Designing a nanobody against a Streptomyces cytochrome P450

Target, cytochrome P450 from Streptomyces (possibly one domain): MPTTDMPLAPMSPDAAISAFSYLRAVQADDVEADREFASGEPRMPELLVDVVERIVVPVTALPGPEAGEPCADTFALEALGRVFVTSLRSWAQAGPDTAEGVARAVIDFAAQFLTEDHEDVADTLRQLEAVGVGQALDAHPAPATRTRCA

Starting nanobody, numbered sequentially along the chain: QVQLVETGGGLVQAGGSLRLSCVASGGTGSIIRLGWFRQAPGKERDFVAGIPVIRGRTYYQDSVKGRFTISRDNAKNTVYLQMNSLKPEDTAVYYCKADGLGVDTSFGVDPVWGRGTLVTVSS

Modelled complex:
Amino acid sequence: MPTTDMPLAPMSPDAAISAFSYLRAVQADDVEADREFASGEPRMPELLVDVVERIVVPVTALPGPEAGEPCADTFALEALGRVFVTSLRSWAQAGPDTAEGVARAVIDFAAQFLTEDHEDVADTLRQLEAVGVGQALDAHPAPATRTRCA
Amino acid sequence: QVQLVETGGGLVQAGGSLRLSCVASGGTGSIIRLGWFRQAPGKERDFVAGIPVIRGRTYYQDSVKGRFTISRDNAKNTVYLQMNSLKPEDTAVYYCKADGLGVDTSFGVDPVWGRGTLVTVSS
């Protein structure tokens, strides 16, 4: 969403890493790690909504209108993504206790739209993290390393 | 800044084959899709094939399914278009496109285009 009254910025690298670490813990049913991440990050539900809005939904988008006949599917998928983000945001506002539920919804969405079976979900999360952290690092470069060649 | 350079275009007889290459360079870490488009003389730019980075699944315009294959080599940041059974109607300038996650958008992608490579298919 372009800026209006509150500028939207890409996730910081730390925020992206934290959110994906939690998603991996939830996907793996690692109860100890799940509890540790939830208690250490009260804003986890908000971070998960950020992951969906900034990374997952854009990745699920089909080629744009200039791509011939996918316009109806592209429009429908984008609309579903917007509804999903809106619904998750409303849920996340109920507080930090929603983190696991929101995370499972994010995992299910990624599984349904980015994989054909459950065996690929962990790899899908890894690839989403790589892209999301890549964006975050590009947006938050250190002064000595900003805009490096290659 | 991502830059795309296409190679492999040329003149080929109908029924022949060509392999196009597109090398991506620059800040490629946030690329989420790579693809090929083409523009025939007097026509609008048209989708040919795409490959998402995450899923690895390929997408094709119906008119090229079974004849064209898109693939990529992650180690070389290169996407390929293998074009077989070429027809005169495949004559066009072929463009490489990369979609990256946009810095200033919430749902947007930030597309980058190559300069294009000409493919001419003669009868």
């Amino acid at each position: 969403m372009p800026t209006t009254d509150m500028p939207l910025a890409p996730m910081s690298p730390d925020a992206a890493i934290s959110a994906f670490s939690y998603l991996r813990a939830v996907q793996a049913d690692d109860v100890e790690a799940d509890r540790e991440f939830a208690s250490g990050e009260p804003r986890m539900p908000e971070l998960l909504v950020d992951v969906v809005e900034r990374i997952v939904v854009p990745v699920t988008a089909l080629p744009g209108p200039e791509a011939g006949e996918p316009c109806a599917d592209t429009f429908a998928l984008e609309a579903l993504g917007r509804v999903f983000v809106t619904s998750l945001r409303s849920w996340a506002q109920a507080g930090p206790d929603t983190a696991e539920g929101v995370a499972r919804a994010v995992i299910d969405f990624a599984a349904q739209f980015l994989t054909e079976d459950h065996e690929d979900v962990a790899d899908t999360l890894r690839q989403l993290e790589a892209v999301g952290v890549g964006q975050a690092l590009d947006a938050h470069p250190a002064p000595a390393t900003r805009t490096r060649c290659a | 800044q991502v830059q795309l350079v296409e190679t492999g275009g040329g003149l080929v007889q109908a029924g022949g084959s060509l392999r196009l290459s597109c090398v991506a360079s620059g800040g490629t870490g946030s690329i989420i899709r790579l693809g090929w488009f083409r523009q025939a003389p007097g026509k609008e730019r048209d989708f040919v094939a795409g490959i998402p980075v995450i899923r690895g699944r390929t997408y094709y315009q119906d008119s090229v399914k079974g004849r064209f294959t898109i693939s990529r080599d992650n180690a070389k940041n290169t996407v390929y278009l293998q074009m077989n059974s070429l027809k005169p109607e495949d004559t066009a300038v072929y463009y490489c496109k990369a979609d990256g996650l946009g810095v200033d958008t919430s749902f947007g992608v930030d597309p980058v285009w190559g300069r294009g490579t000409l493919v001419t298919v003669s009868s």

All structures and binding outcomes here are computed predictions, and none has been measured.

Round 1. Q: Nanobody Arg55, in CDR2, mutates to His. The arginine lies against target Leu114 and hydrogen-bonds to the backbone of target Phe113. True or false: this would favor predicted binding. A: False; it is about unchanged. His55 meets target Thr124 and bonds through its backbone to Gln127, apparently an even trade. The starting design remains the parent, the best design so far, on which the next mutations are made.

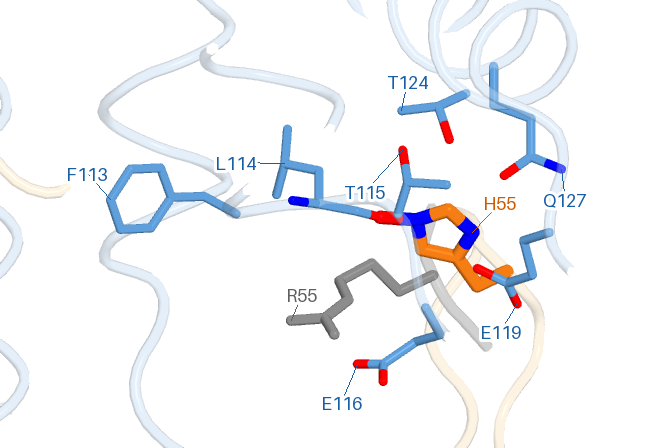
Arg55 to His near target Phe113, Leu114, Thr124 and Gln127, with the old side chain gray, the new one orange and target residues blue. Throughout, dashed lines are the polar contacts of just the one model drawn; the description keeps to bonds found in a majority of the models.

Round 2. Q: The nanobody takes Gly29 to Leu (CDR1), Val53 to Ile (CDR2) and Leu101 to Gln (CDR3). Gly29 grazes target Ala130, Val131 and Gly134, Val53 grazes Gln127, and Leu101 nestles against Ile55, Pro58, Val131 and Gln135. Is this a predicted upgrade? A: No, a downgrade, with no reliable pose. Polar glutamine may suit that largely hydrophobic patch poorly, though any of the mutations could be responsible. The parent stays.

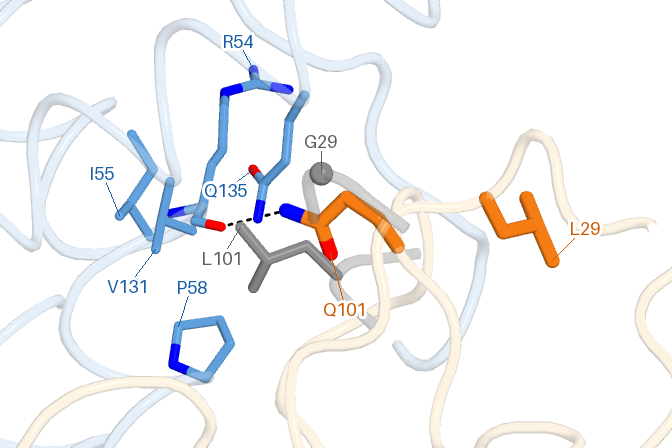
Leu101 to Gln and Gly29 to Leu, with target Ile55, Pro58, Val131 and Gln135.

Round 3. Q: Nanobody Ser30 (CDR1) goes to Arg and Leu101 to Trp. Both original residues touch target Gln135, and the leucine also covers the hydrophobic patch. Is the pair predicted to enhance affinity, reduce it or be neutral? A: Reduce it, and the model cannot place the nanobody confidently. Tryptophan may be too bulky, but the arginine's effect cannot be separated. Neither is kept.

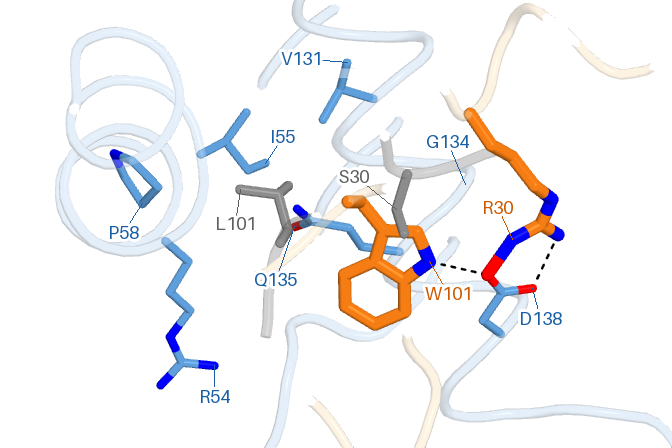
Leu101 to Trp and Ser30 to Arg, with target Ile55, Pro58, Val131 and Gln135.

Round 4. Q: Nanobody Arg55, which contacts target Phe113 and Leu114, goes to Asn. Is predicted binding lower or higher? A: Higher. Asn55 hydrogen-bonds to target Thr124, Gln127 and the Leu114 backbone, and its own backbone also bonds to Gln127. A short amide that both donates and accepts hydrogen bonds seems to fit this polar site better than arginine or histidine. This becomes the parent.

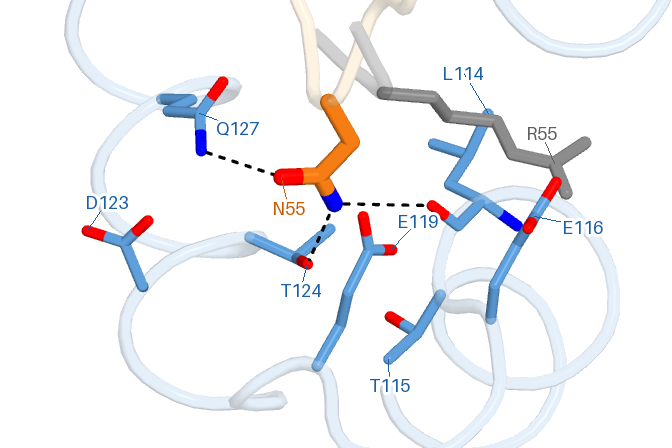
Arg55 to Asn, with target Leu114, Thr124 and Gln127.

Round 5. Q: The nanobody takes Tyr59 to Trp (CDR2) and Pro111 to Arg (CDR3). The tyrosine rests on target Pro65, while Pro111 has no lasting contact. True or false: the pair would favor predicted binding. A: False; it is essentially unaffected. Trp59 still meets target Pro65, Arg111 reaches Pro70, and nanobody Phe37 and Lys97 pick up target Gly68. Asn55 loses a hydrogen bond to target Gln127, perhaps offsetting those gains. The parent stays.

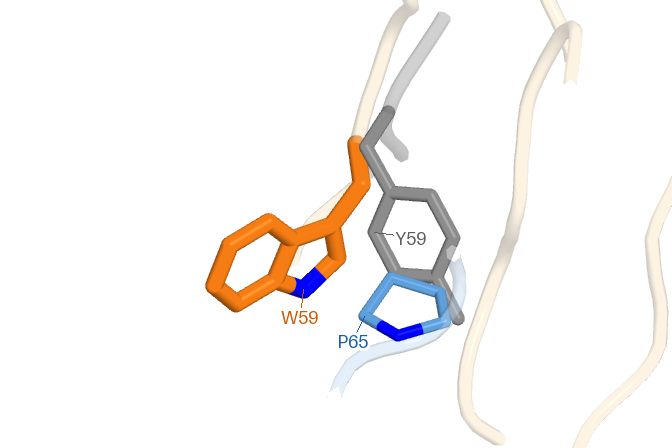
Tyr59 to Trp, with target Pro65.

Round 6. Q: The nanobody takes Ile31 to Trp (CDR1), Ile54 to Ser (CDR2) and Gly108 to Asp (CDR3). Ile54 sits against target Val59, Gln127, Leu128 and Val131, whereas Ile31 only brushes Val131 and Gly108 brushes Pro58. Is this a predicted upgrade? A: No, a large downgrade, without a trustworthy pose. Small, polar serine would leave Ile54's hydrophobic site poorly filled, a plausible cause that is not tested alone. All are dropped.

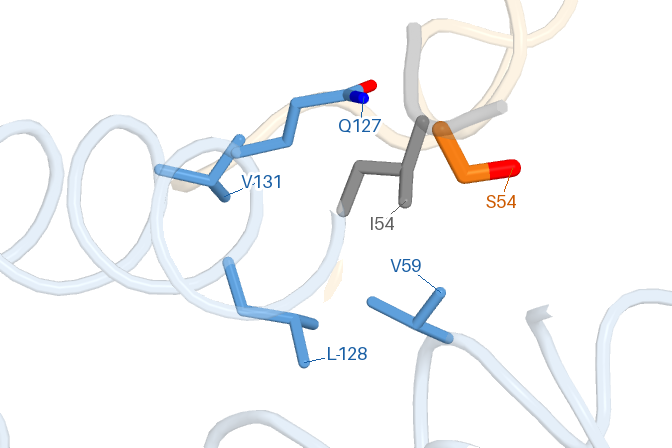
Ile54 to Ser, laid onto the parent's pose, with target Val59, Gln127, Leu128 and Val131.

Round 7. Q: The nanobody takes Arg33 to Ala (CDR1), Asn55 to Gly and Thr105 to Gly (CDR3). Arg33 touches target Leu62 and bonds to the Pro63 backbone, Asn55 bonds to Leu114, Thr124 and Gln127, and Thr105 skims residues 6 to 8. How would you categorise the predicted effect on affinity? A: Affinity-reducing. The pose shifts, and all three new residues make only glancing contact. Some contacts form elsewhere, but nanobody Arg57 loses its salt bridge to target Glu116. Removing hydrogen-bonding side chains probably contributes. The parent stays.

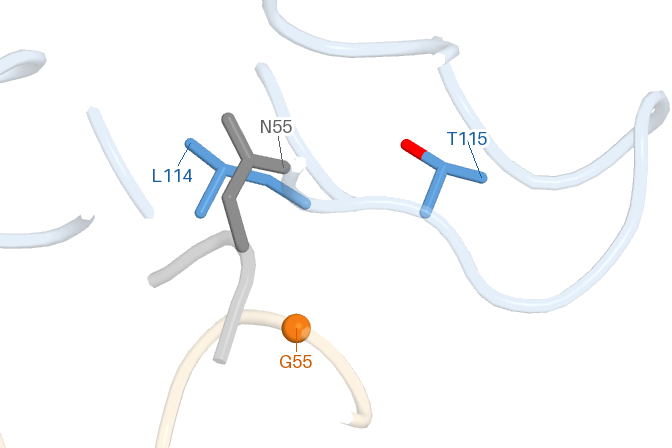
Asn55 to Gly, with the old binder laid onto the new pose, near target Leu114 and Thr115.

Round 8. Q: The nanobody takes Gly29 to Leu and Val103 to Ile (CDR3). In this parent, Gly29's backbone hydrogen-bonds to target Asp138, and Val103 leans on Pro10. Is predicted binding lower or higher? A: Lower, with no dependable pose. A side chain at 29 might crowd the target helix or restrict a backbone shape that glycine allows, though this pair cannot establish that. The pair is discarded.

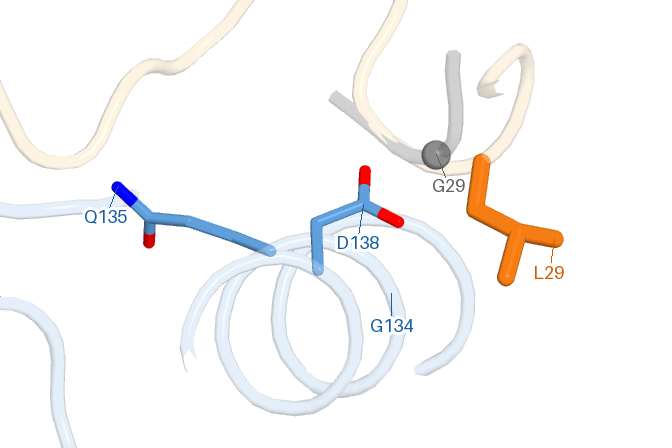
Gly29 to Leu, with target Gly134, Gln135 and Asp138.

Round 9. Q: The nanobody takes Gly29 to Glu, Ile31 to Val and Leu101 to Glu. Gly29 bonds to target Asp138, Ile31 brushes Val131, and Leu101 fills the patch around Ile55 and Pro58. True or false: these would favor predicted binding. A: False; they strongly disfavor it, and the pose is uncertain. Burying a charge at 101 would be costly, and Glu29 might repel target Asp138. The parent stays.

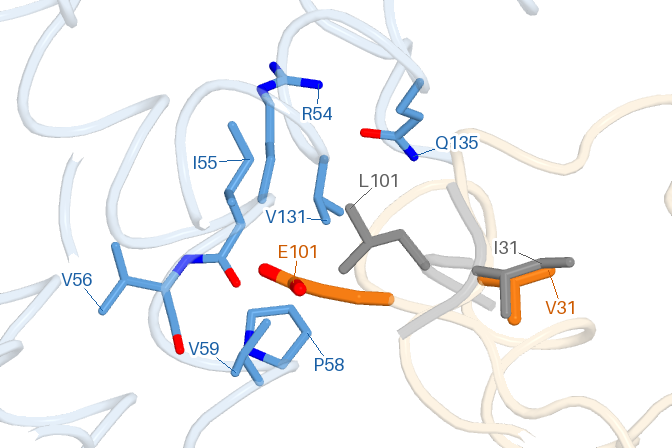
Leu101 to Glu and Ile31 to Val, laid onto the parent's pose, with target Ile55, Pro58 and Val131.

Round 10. Q: The nanobody takes Ile32 to Pro (CDR1), Leu101 to Gln and Thr105 to Ile. Ile32 contacts target Val59, Leu62 and Val131, Leu101 covers the adjoining patch, and Thr105 skims the target's N-terminus. Is this a predicted upgrade? A: No, a steep downgrade, and no convincing pose emerges. Proline could distort CDR1 while glutamine weakens hydrophobic packing, but their shares are unknown. Nothing carries forward.

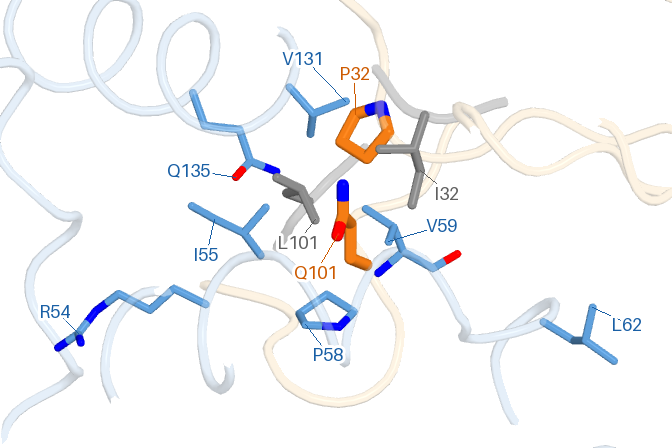
Leu101 to Gln and Ile32 to Pro, with target Pro58, Val59, Leu62 and Val131.

Round 11. Q: The nanobody takes Gly29 to Ala, Leu101 to Phe and Gly108 to Arg. The glycines bond to target Asp138 and brush Pro58, respectively, and Leu101 contacts Ile55, Pro58, Val131 and Gln135. Which category is predicted: affinity-enhancing, reducing or neutral? A: Strongly reducing, with no reliable placement. Every mutation adds bulk, so crowding is one possible explanation. The parent stays.

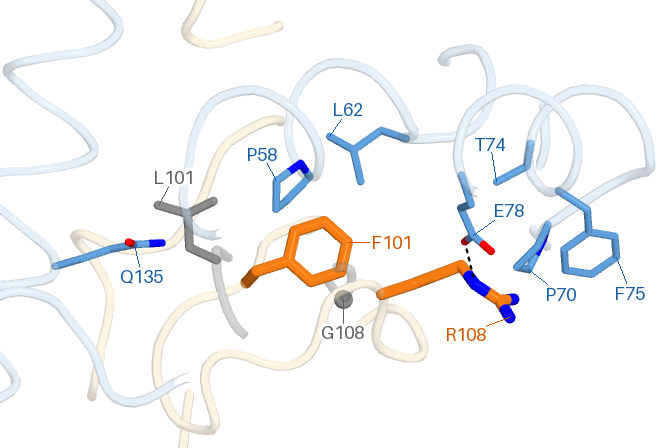
Leu101 to Phe and Gly108 to Arg, with target Pro58, Leu62 and Gln135.

Round 12. Q: The nanobody takes Arg33 to Phe, Val103 to Ile and Ser106 to Pro (CDR3). Arg33 contacts target Leu62 and the Pro63 backbone, Val103 leans on Pro10, and Ser106 grazes Leu8. Is predicted binding lower or higher? A: Higher. Phe33 lies against target Leu62, Ile103 only skims Pro10 and Gln135, and Pro106 meets Glu53. Nanobody Phe107 gains a backbone-to-backbone hydrogen bond with target Glu53, and Ile32 reaches Pro58, although Val109 leaves Leu62. Phenylalanine may suit the nonpolar surface and proline may steady CDR3, but credit belongs to the set, which becomes the parent.

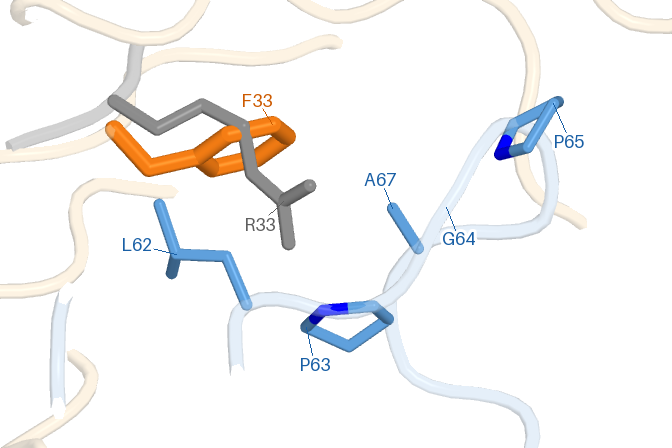
Arg33 to Phe, with target Leu62, Pro63 and Pro65.

Round 13. Q: The nanobody takes Gly29 to Thr, Ile32 to Val and Arg57 to Ser (CDR2). Gly29 bonds to target Asp138, Ile32 contacts Pro58, Val59, Leu62 and Val131, and Arg57 forms a salt bridge with Glu116. True or false: these would favor predicted binding. A: False; they disfavor it. Thr29 lacks the hydrogen bond, Val32 no longer reaches target Pro58, and Ser57 has no stable partner. Leu101 also loses a backbone bond to target Gln135. These losses probably outweigh Ile103's closer contact with target Pro10. The parent stays.

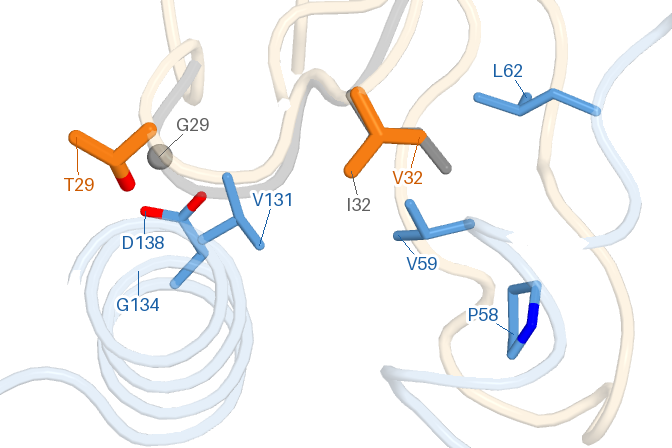
Ile32 to Val and Gly29 to Thr, with target Pro58, Val59, Leu62 and Asp138.

Round 14. Q: The nanobody takes Tyr59 to His and Leu101 to Ala. Tyr59 rests on target Pro65, while Leu101 fills its patch and bonds through its backbone to Gln135. Is this a predicted upgrade? A: No, a large downgrade. His59 makes no lasting contact, and Ala101 keeps the backbone bond but none of the packing. Gly102 and Phe107 lose their bonds to target Gln135 and Glu53, suggesting that CDR3 loosens without leucine's bulk, though histidine may contribute. Both are dropped.

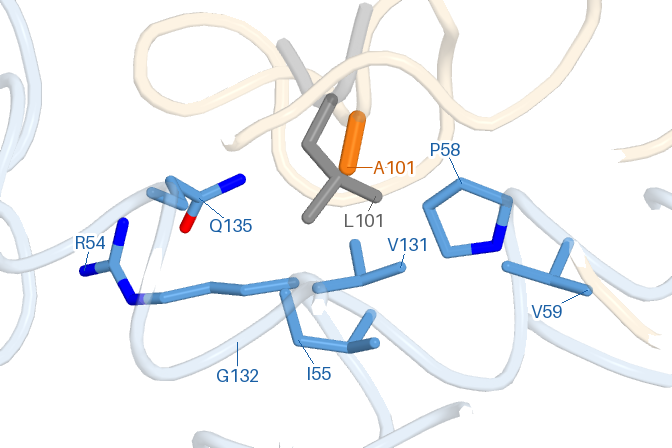
Leu101 to Ala, with target Ile55, Pro58, Val131 and Gln135.

Round 15. Q: The nanobody takes Leu101 to Ser and Pro106 to Ile. Leu101 occupies the target's hydrophobic patch, and Pro106 sits against target Glu53. How would you categorise the predicted effect on affinity? A: Strongly affinity-reducing, with the pose unresolved. Serine probably underfills the patch, and losing proline may make the loop more flexible. The parent stays.

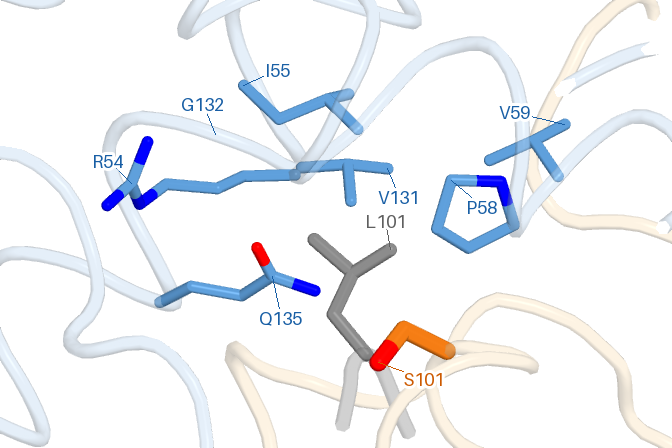
Leu101 to Ser, with target Ile55, Pro58, Val131 and Gln135.

Round 16. Q: The nanobody takes Pro52 to Gly and Tyr59 to Trp, both in CDR2. Pro52 grazes target Leu62, and Tyr59 rests on Pro65. Is predicted binding lower or higher? A: Higher. Gly52 has no stable contact, but Trp59 now lies on target Leu62 and Pro63. Nanobody Phe33, Phe37 and Ile103 gain packing on target Pro63, Glu66 and Pro10, respectively. Trp59 brought no net gain in round 5's different setting, so removing the proline may give its ring room to settle. The pair enters the parent.

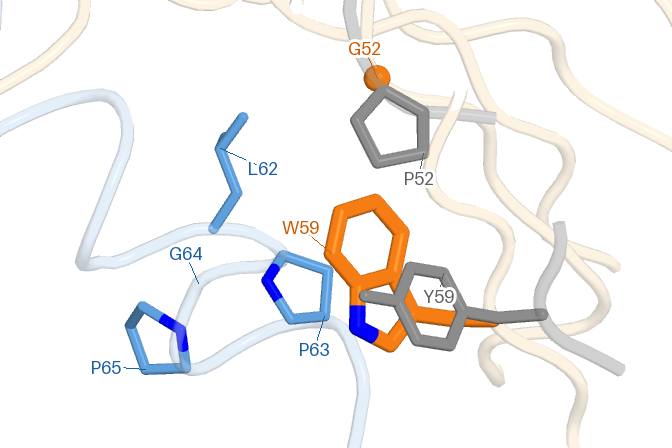
Tyr59 to Trp and Pro52 to Gly, with target Leu62, Pro63 and Pro65.

Round 17. Q: The nanobody takes Ile32 to Val, Ile54 to Leu and Asp104 to Glu (CDR3). Both isoleucines press on target Val59 and Val131, among others, while Asp104 brushes Leu8. True or false: these would favor predicted binding. A: False; they strongly disfavor it, leaving no credible pose. The mutations are conservative, so exact shape may matter, but there are no new contacts to explain the result. The parent stays.

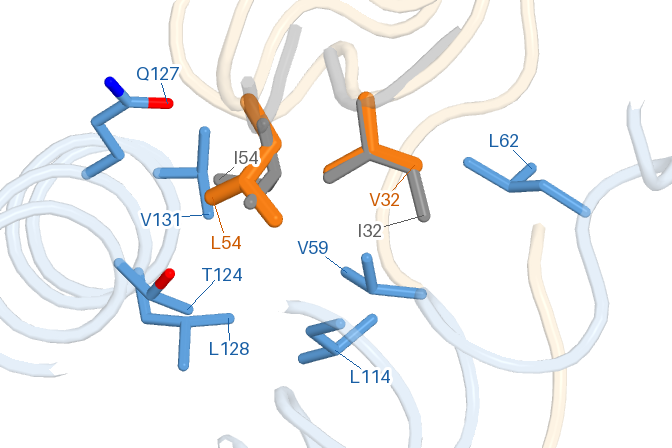
Ile54 to Leu and Ile32 to Val, with target Val59, Leu62, Leu128 and Val131.

Round 18. Q: Nanobody Leu101 alone goes to Phe. The leucine contacts target Ile55, Pro58, Val131 and Gln135. Is this a predicted upgrade? A: No, a large downgrade, and the model finds no reliable pose. Here the mutation is isolated. Since smaller, polar and aromatic replacements all appear in losing designs, the site seems to need leucine's shape as well as its hydrophobicity. The parent stays.

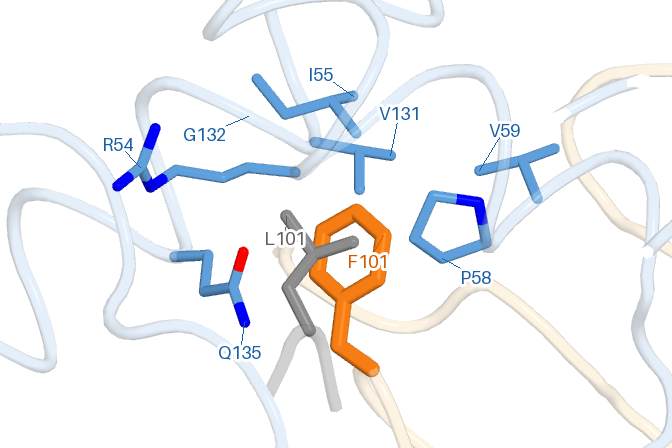
Leu101 to Phe, with target Ile55, Pro58, Val131 and Gln135.

The best design overall comes from round 16. It carries Arg33 to Phe, Pro52 to Gly, Arg55 to Asn, Tyr59 to Trp, Val103 to Ile and Ser106 to Pro. Its interface is confidently modelled, and its predicted binding is far better than the start's.

Final nanobody: QVQLVETGGGLVQAGGSLRLSCVASGGTGSIIFLGWFRQAPGKERDFVAGIGVINGRTWYQDSVKGRFTISRDNAKNTVYLQMNSLKPEDTAVYYCKADGLGIDTPFGVDPVWGRGTLVTVSS

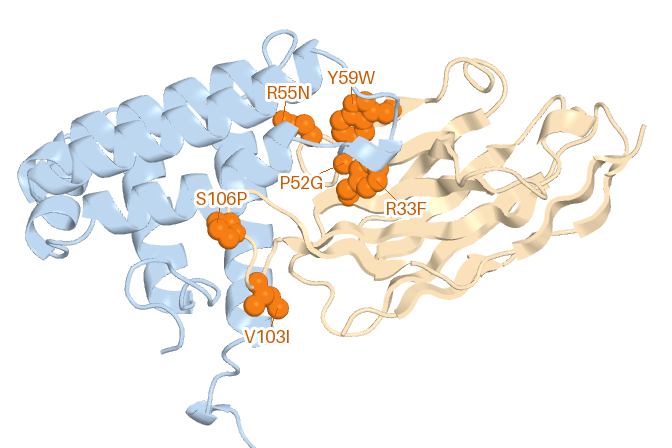
The final complex, with the target pale blue, the nanobody pale orange and the side chains that differ from the start as orange spheres.

What does this target want? The predictions favor a closely fitted aliphatic core, with nanobody Ile32, Ile54 and Leu101 covering target Ile55, Pro58, Val59, Leu128 and Val131. Beside it, they favor aromatic Phe33 and Trp59 on target Leu62 and Pro63, accompanied by Gly52. In CDR3, Pro106 and Phe107 sit against target Glu53, with Phe107 also reaching Val57, Arg82 and Val85.

At the polar edges, the predictions favor the short amide of Asn55 at target Leu114, Thr124 and Gln127. The final model also pairs nanobody Arg57 with target Glu116 and Glu119, and Lys97 with Glu66, while the backbones of Gly29 and Gly102 bond to target Asp138 and Gln135.

The predictions argue against replacing Leu101, adding a side chain at 29, reshaping Ile32 or Ile54, or stripping the polar groups from 55 and 57. Of these warnings, only Leu101 to Phe is tested alone, and the rest come from combined mutations.